Interviewer: The target is PRTRC system protein E from a Lentisphaeria bacterium, possibly just one domain of it. What is the site like?

Designer: It combines strands, a loop and a helical stretch, with both hydrophobic and charged side chains. Every structure and binding verdict here is computed rather than measured.

Interviewer: The target sequence is: MLLKELSKIAAQSGNSRLVISYNGDDKYALGVSDGVTTPLVVNGTLVELQTAIAEKLPGYLELAAKEAAEKKAKEEAARHEAEVKAVETKLKQEAAARKAAEKKAAEENKAAQGELSLF

The starting antibody Fv, numbered sequentially along each chain, is: VH: QVQLQQSGAELARPGASVKLSCKASGYSFNMFTVSWVKQRTGQGLEWIGENYLLFDLIYHNEKFRGKATLTADKSSSTAYVQLSSLTSEDSAVYFCARKDYLDNLAYWGQGTLVTVSA VL: DVLMTQTPLSLPVSLGDQASISCRSSQSLTSSSLFTSFEWYLQKPGQSPKLLIYKISKRSSGVPDRFSGSGSGTDFTLKISRVEAEDLGVYYCFQRFGKLATFGGGTKLEIK

Predicted structure:
């Protein structure tokens, strides 16, 4: 059923569009898109559209599923890489802060010892 | 009857940009996909990409990412390809073509020659 | 990406000869739902390309029955049973696979 198959696309990508446009003289355009996959677009009479949809829809659904899976994998990889970099940055910042605090403490201790050595 | 009338020859310098046009007549422009094809002198055909006008979605051959920008003006039934940062490798004839409902490139414009010379 | 290798690059013939042009893909096409079209185009000198064959074997409107297409998997063939002068020019195969489309390198059909 067309609606069942389109709902799968919407669930995968979070978006799908079905467009039917009339062009007079019993001619129509029908389009299916999820915004990322090469759209399915057919033109003709309603009978011609029904035939073209039946022929092309299985291929479109497979392509859309593959594109959705690739997008999800890329997002997961990017999220993981960003998490690693954020941890690295935080560790570098903490190490720099520790070094600065150690240097400041050493300078204060040296000054205090200098004062003590004048007696 | 379906016609695709392309703009005239372009002579450009390296580093420049040109915008080629493809004016459609004889059909409902918004309902059909327009494709663009490059052919260097004495060489074969190369698919650039296409504009799915029904959805305002554009797909490019990866080779042309950043080089070719496809647009359209629906009110004038005109498709465009803009070529940026021109080099001698961009010297070619550029065709527009309209897909039929079977995804064939059934209707072609006459081509626009772009010559890039220093 | 799918690469299309078209052979021969040049095919000299006499009028009336049979001609055969081959197009080979870098991966199987007909076994994949990502494969959505396969066509042959003819470009005569100074002209835009014209569609000859679509869906591997179906002739476009007005194309004579001396043109036939066949193929599956990675191997596709265009045959012309009796070459006429109007058949001379460069032939290109063309396919769509996923988001991409690719022309073959072309075969020039010319008189010996």
């Amino acid at each position: 059923m067309l609606l069942k198959e389109l709902s799968k696309i919407a669930a995968q990508s979070g978006n799908s569009r079905l467009v039917i446009s009339y062009n007079g003289d019993d001619k129509y355009a029908l389009g299916v898109s999820d915004g990322v996959t090469t759209p399915l677009v057919v033109n003709g009479t309603l009978v011609e559209l029904q035939t073209a949809i039946a022929e092309k829809l299985p291929g479109y659904l497979e392509l859309a599923a593959k594109e959705a899976a690739e997008k999800k994998a890329k997002e997961e990889a990017a999220r993981h890489e960003a998490e690693v970099k954020a941890v690295e940055t935080k560790l570098k910042q903490e190490a720099a802060a520790r070094k600065a605090a150690e240097k400041k403490a050493a300078e204060e201790n040296k000054a205090a010892q200098g004062e003590l050595s004048l007696f | 009857q379906v016609q695709l009338q392309q703009s005239g020859a372009e002579l450009a310098r390296p580093g420049a940009s040109v915008k080629l046009s493809c004016k459609a007549s004889g059909y409902s422009f918004n309902m059909f996909t327009v494709s663009w094809v490059k052919q260097r002198t004495g060489q074969g055909l190369e698919w650039i990409g296409e504009n799915y006008l029904l959805f305002d979605l554009i797909y490019h051959n990866e080779k042309f990412r950043g080089k070719a920008t496809l647009t359209a003006d629906k009110s004038s039934s005109t498709a465009y390809v803009q070529l940026s940062s021109l080099t001698s490798e961009d010297s070619a004839v550029y065709f527009c073509a309209r897909k039929d409902y079977l995804d064939n490139l059934a209707y072609w414009g006459q081509g626009t020659l772009v010559t890039v010379s220093a | 990406d799918v690469l299309m290798t078209q052979t021969p690059l040049s095919l000299p013939v006499s009028l009336g000869d049979q001609a055969s042009i081959s197009c080979r893909s870098s991966q199987s096409l007909t076994s994949s739902s990502l494969f959505t079209s396969f066509e042959w185009y003819l470009q005569k000198p100074g002209q835009s390309p014209k569609l000859l064959i679509y869906k591997i074997s179906k002739r476009s409107s007005g194309v004579p029955d001396r043109f036939s297409g066949s193929g599956s998997g990675t191997d596709f063939t265009l045959k012309i049973s009796r070459v006429e002068a109007e058949d001379l020019g460069v032939y290109y195969c063309f396919q769509r696979f996923g988001k991409l489309a690719t022309f073959g390198g072309g075969t020039k059909l010319e008189i010996k």

In the first round, is heavy Y52L + light K99F tolerated without loss of affinity?

Designer: No, predicted affinity falls sharply. Heavy Tyr52 originally rests against the target's Thr38, Pro39 and Val41, while light Lys99 forms a salt bridge with Glu67. Phenylalanine cannot pair with that charge, but the variant has no reliable pose, and neither substitution can be blamed individually.

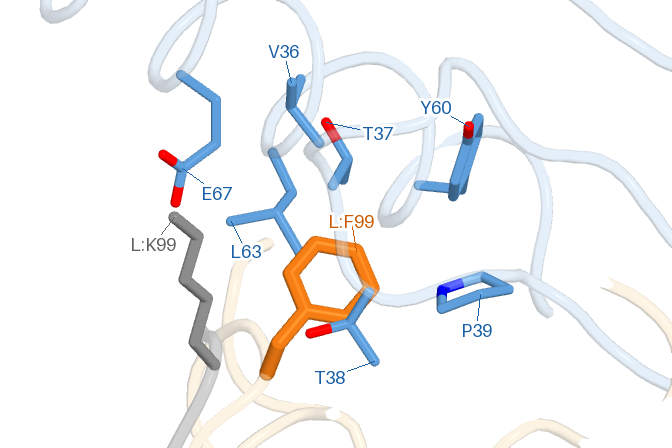
Light K99F, overlaid on the earlier pose near Thr38, Leu63 and Glu67, with the old side chain gray, the new one orange and target residues blue. Only one of the repeated predictions is pictured each time, with dashes for its possible hydrogen bonds; the text goes by what most predictions agree on, which may be fewer bonds.

Interviewer: Is heavy Y101D harmful or helpful to the complex?

Designer: Harmful, the prediction says. Tyr101, in CDR-H3, lies against the target's Asn43, and its backbone hydrogen-bonds to Lys56. Aspartate may be unwelcome near the target's acidic Glu48, though the pose is too uncertain to tell.

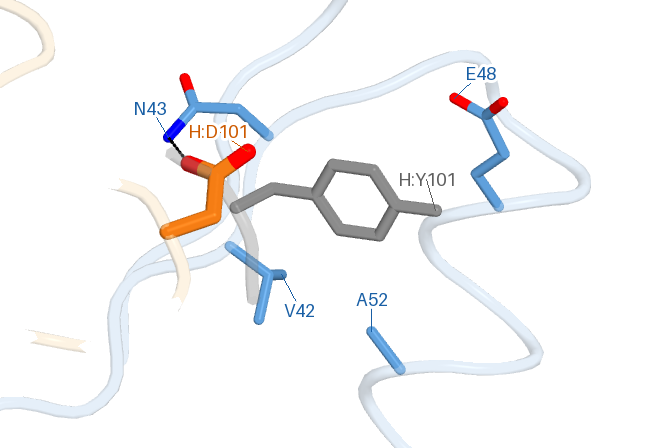
Heavy Y101D with the target's Val42, Asn43, Glu48 and Ala52.

Interviewer: Would heavy L54N + Y101F tighten or loosen the grip?

Designer: Loosen it greatly, as modelled. Leu54's hydrophobic contact with the target's Val19 would suit asparagine poorly, and position 101 loses its hydroxyl. Without a dependable pose, either could be responsible.

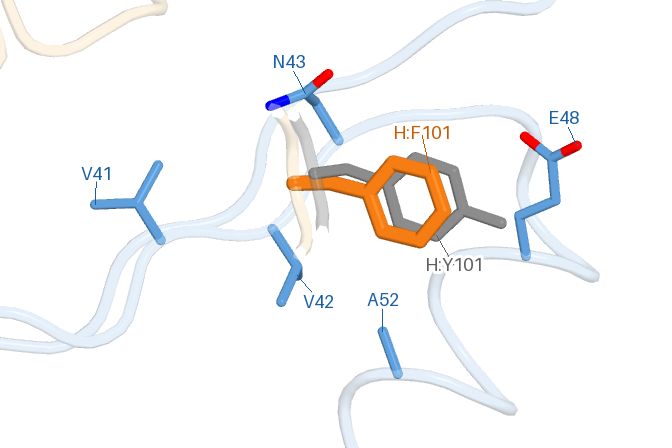
Heavy Y101F with the target's Val41, Val42 and Asn43.

Interviewer: Should heavy Y59R go into affinity maturation?

Designer: It is optional; predicted binding seems unaffected. Tyr59 hydrogen-bonds to the target's backbone at Val36 and Thr37 and leans on Thr38 and Pro39. Arginine keeps the Val36 bond and Thr38 contact and adds a bond to Thr38, perhaps offsetting the rest. Heavy Tyr101 also loses its bond to Lys56. The starting design remains the running best.

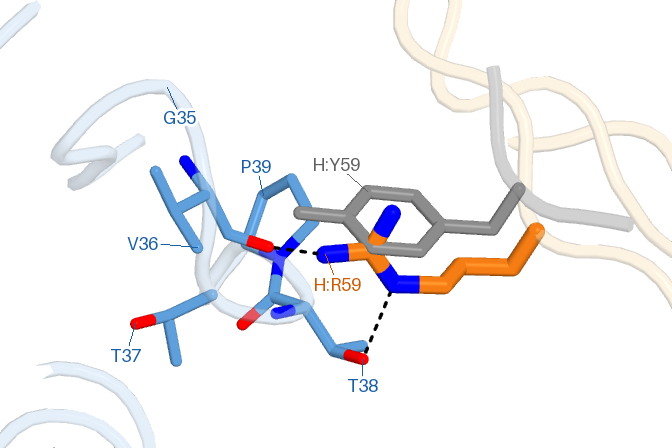
Heavy Y59R beside the target loop from Gly35 to Pro39.

Interviewer: With heavy S28Q + Y52S, would the complex be more or less stable?

Designer: Much less stable, by prediction, with no trustworthy pose. Ser28 normally hydrogen-bonds to the target's Asn23. Glutamine may be too long for that, and serine too small to replace Tyr52's ring against Pro39 and Val41.

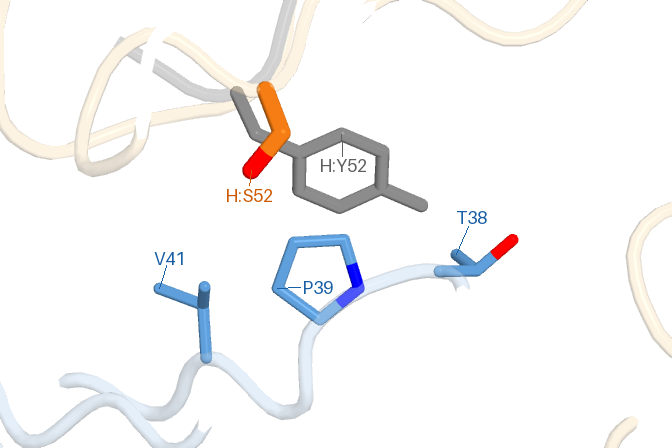
Heavy Y52S with the target's Thr38, Pro39 and Val41.

Interviewer: Does heavy L57P + D103L help or hurt?

Designer: It hurts predicted binding badly. Leu57 touches the target's Gly35, and Asp103 forms a salt bridge with Lys56. Proline could distort CDR-H2 and leucine removes the charge, but no credible pose emerges to test either idea.

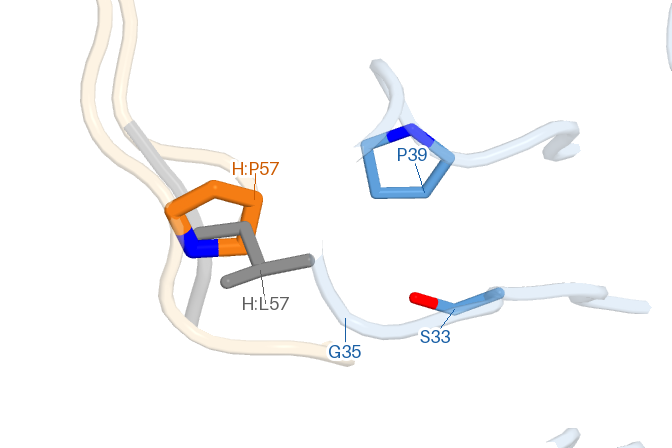
Heavy L57P with the target's Ser33, Gly35 and Pro39.

Interviewer: Is heavy M31F + F55L tolerated without loss of affinity?

Designer: Yes, and predicted affinity even improves, so this becomes the running best. Phe31 retains methionine's contacts with the target's Asn23 and Ala29 and its backbone bond to Asn43, while reaching Ser21 and Tyr22. Leu55 covers less than phenylalanine, but stays on Val19, Gly31, Pro39 and Val41 and gains a backbone bond to Arg17. Neighboring heavy Leu54 now reaches Ala29 and Leu30.

A closer fit along the strands may outweigh the losses: heavy Tyr52 leaves Thr38, and heavy Tyr101 and Asp103 release Lys56. The credit belongs to the pair.

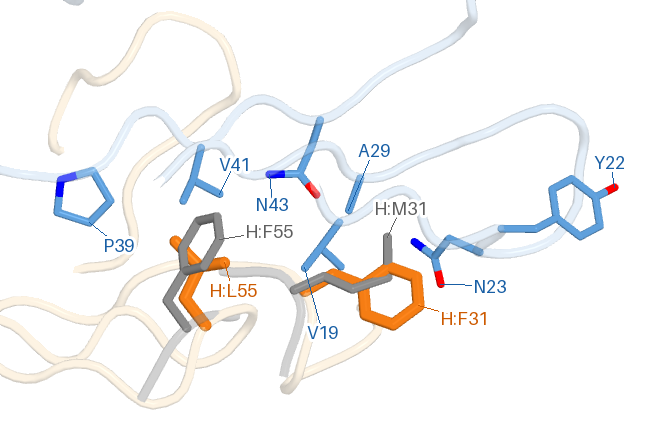
Heavy M31F + F55L with the target's Val19, Tyr22, Asn23, Ala29, Pro39 and Val41.

Interviewer: On that background, is heavy Y59L harmful or helpful?

Designer: Neither; it is predicted to be roughly neutral and is not kept. Leucine touches only the target's Thr38, giving up tyrosine's hydrogen bonds and Pro39 contact. New contacts may compensate: heavy Leu55 reaches Ser33, and the backbone of light Gly98 bonds to Thr38.

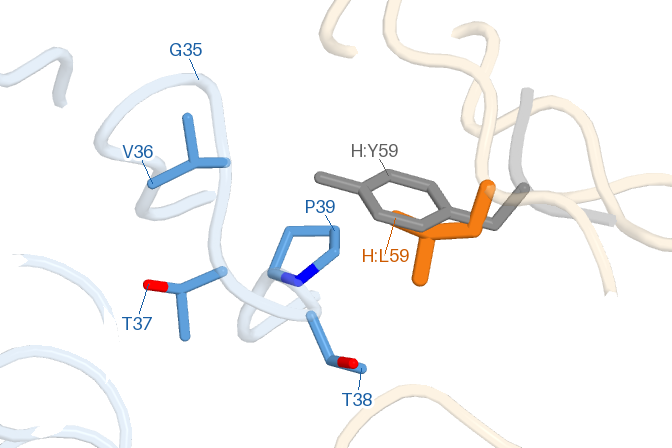
Heavy Y59L with the target's Val36, Thr37, Thr38 and Pro39.

Interviewer: Would heavy Y101N tighten or loosen the grip?

Designer: Tighten it, as modelled, giving a new running best. Tyrosine at this stage only rests on the target's Asn43. Asparagine touches Val42 too, hydrogen-bonds to the Asn43 backbone and restores the backbone bond to Lys56. Heavy Asp103 regains its salt bridge and light Gly98 bonds to Thr38, although heavy Phe31 leaves Tyr22.

A small neutral amide seems to suit this strand edge. It can donate a hydrogen bond, which the similarly sized aspartate side chain cannot.

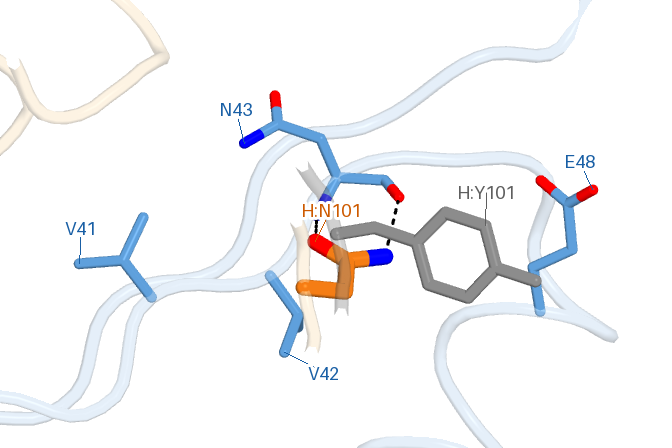
Heavy Y101N with the target's Val41, Val42, Asn43 and Glu48.

Interviewer: Should heavy F31V + F32I go into affinity maturation?

Designer: No; it seems to undermine predicted binding. Val31 keeps the target's Asn23 and Ala29 but loses Ser21 and the backbone bond to Asn43. Ile32 makes no lasting contact, whereas Phe32 rests on Asn43. Heavy Ser28 also loses its Asn23 bond, though heavy Tyr52 picks up Val41. These shorter, branched residues probably cannot span the surface.

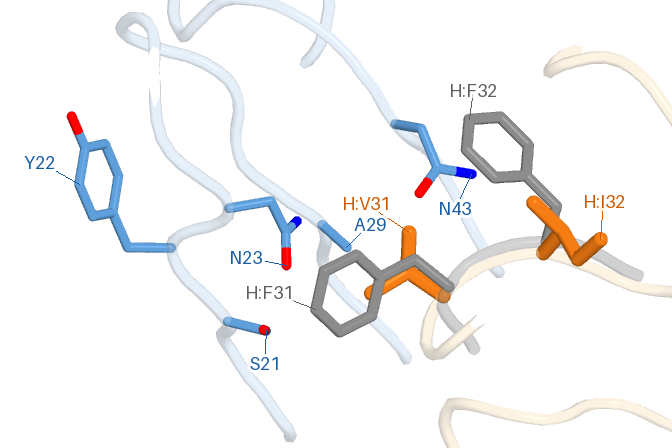
Heavy F31V + F32I with the target's Ser21, Asn23, Ala29 and Asn43.

Interviewer: With heavy Y52W + light L34F, would the complex be more or less stable?

Designer: Less stable, in the prediction. Heavy Trp52 extends from the target's Pro39 to Thr38 and Val41, and light Phe34 from Leu63 to Lys66 and Glu70. Both touch more of the target, so the contacts do not explain the decline.

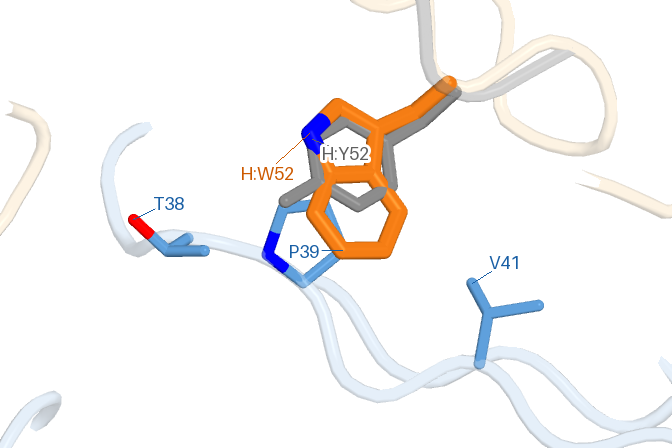
Heavy Y52W with the target's Thr38, Pro39 and Val41.

Interviewer: Does heavy N101H + D103N help or hurt?

Designer: It hurts predicted binding severely. His101 loses asparagine's hydrogen bonds and merely grazes the target's Lys56. Uncharged Asn103 only brushes Lys56 and Val41, with no salt bridge. Light Lys55 also parts from Glu55, and heavy Leu55 from Val41, while heavy Phe31 regains Tyr22. The pair appears to dismantle the polar network around CDR-H3.

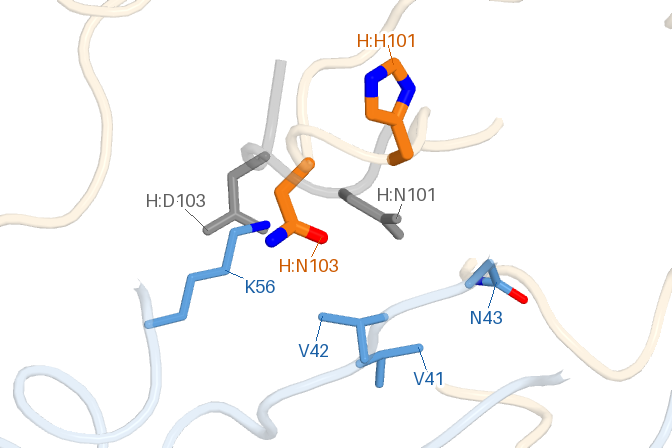
Heavy N101H + D103N with the target's Val41, Val42, Asn43 and Lys56.

Interviewer: Is light F35G + G98N tolerated without loss of affinity?

Designer: Yes, and predicted affinity rises, making this the running best. Gly98, in CDR-L3, offers only a backbone bond to the target's Thr38. Asparagine bonds to Thr38's backbone and side chain and to Glu67, and rests on Leu63, linking loop and helix. Light Lys99 adds a backbone bond to Thr38, heavy Tyr52 reaches Val41, and heavy Tyr59 shifts its packing from Thr38 to Val36.

The amide is the plausible cause, since light position 35 has no lasting target contact before or after, but removing that ring could help indirectly.

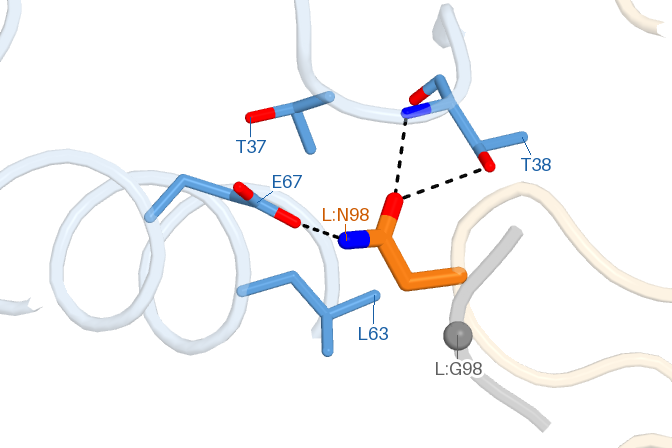
Light G98N with the target's Thr37, Thr38, Leu63 and Glu67.

Interviewer: Is heavy L102K harmful or helpful?

Designer: Neither; the prediction is about level, so leucine stays. Both residues only skim the target's Glu55, and the added charge forms no salt bridge. Elsewhere, light Lys99 gains Val36 while heavy Leu55 loses Val41.

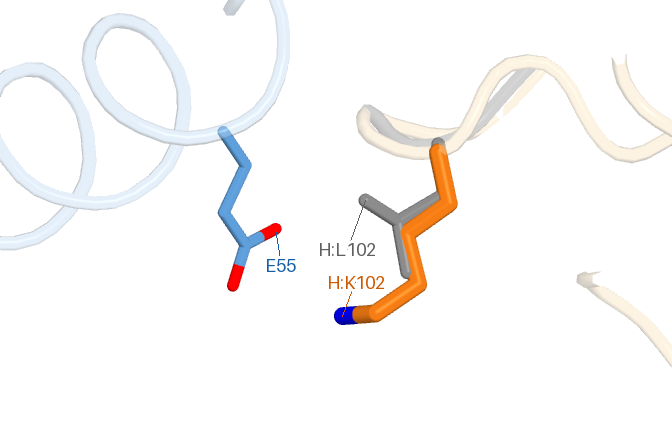
Heavy L102K with the target's Glu55.

Interviewer: Which design is best overall?

Designer: The one carrying heavy M31F + F55L + Y101N and light F35G + G98N. It is predicted to bind far better than the start, with moderate confidence in the modelled interface.

Its sequence is: VH: QVQLQQSGAELARPGASVKLSCKASGYSFNFFTVSWVKQRTGQGLEWIGENYLLLDLIYHNEKFRGKATLTADKSSSTAYVQLSSLTSEDSAVYFCARKDNLDNLAYWGQGTLVTVSA VL: DVLMTQTPLSLPVSLGDQASISCRSSQSLTSSSLGTSFEWYLQKPGQSPKLLIYKISKRSSGVPDRFSGSGSGTDFTLKISRVEAEDLGVYYCFQRFNKLATFGGGTKLEIK

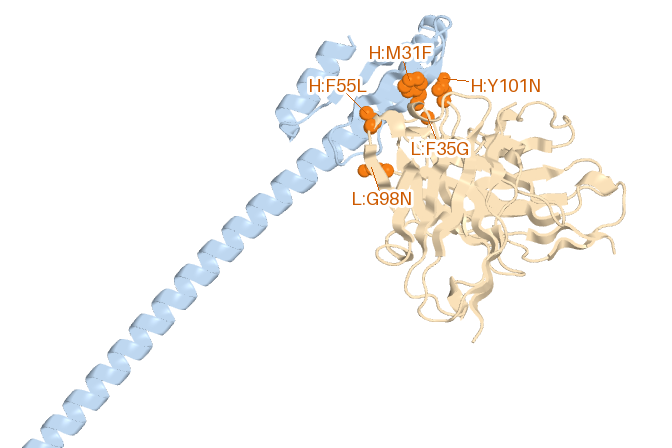
The final complex, with the target pale blue, the binder pale orange and side chains that differ from the start as orange spheres.

Interviewer: What does this target want from a binder?

Designer: The predictions favor aromatic rings at heavy 31 and 32, leucines at heavy 54 and 55 against the strands, and tyrosine at heavy 52 over Pro39 and Val41. They favor neutral amides at heavy 101, beside the Asn43 backbone, and light 98, between Thr38 and Glu67. Complementary charges line the helix: heavy Asp103 meets Lys56, light Lys55 meets Glu55, and light Lys99 meets Glu67. Heavy 59 and 102 look more permissive.

They argue against aspartate at heavy 101 and, less certainly because the substitutions come in pairs, against replacing heavy Tyr52, shrinking the CDR-H1 rings or removing the charges at heavy 103 and light 99. Extra bulk alone does not ensure better predicted binding.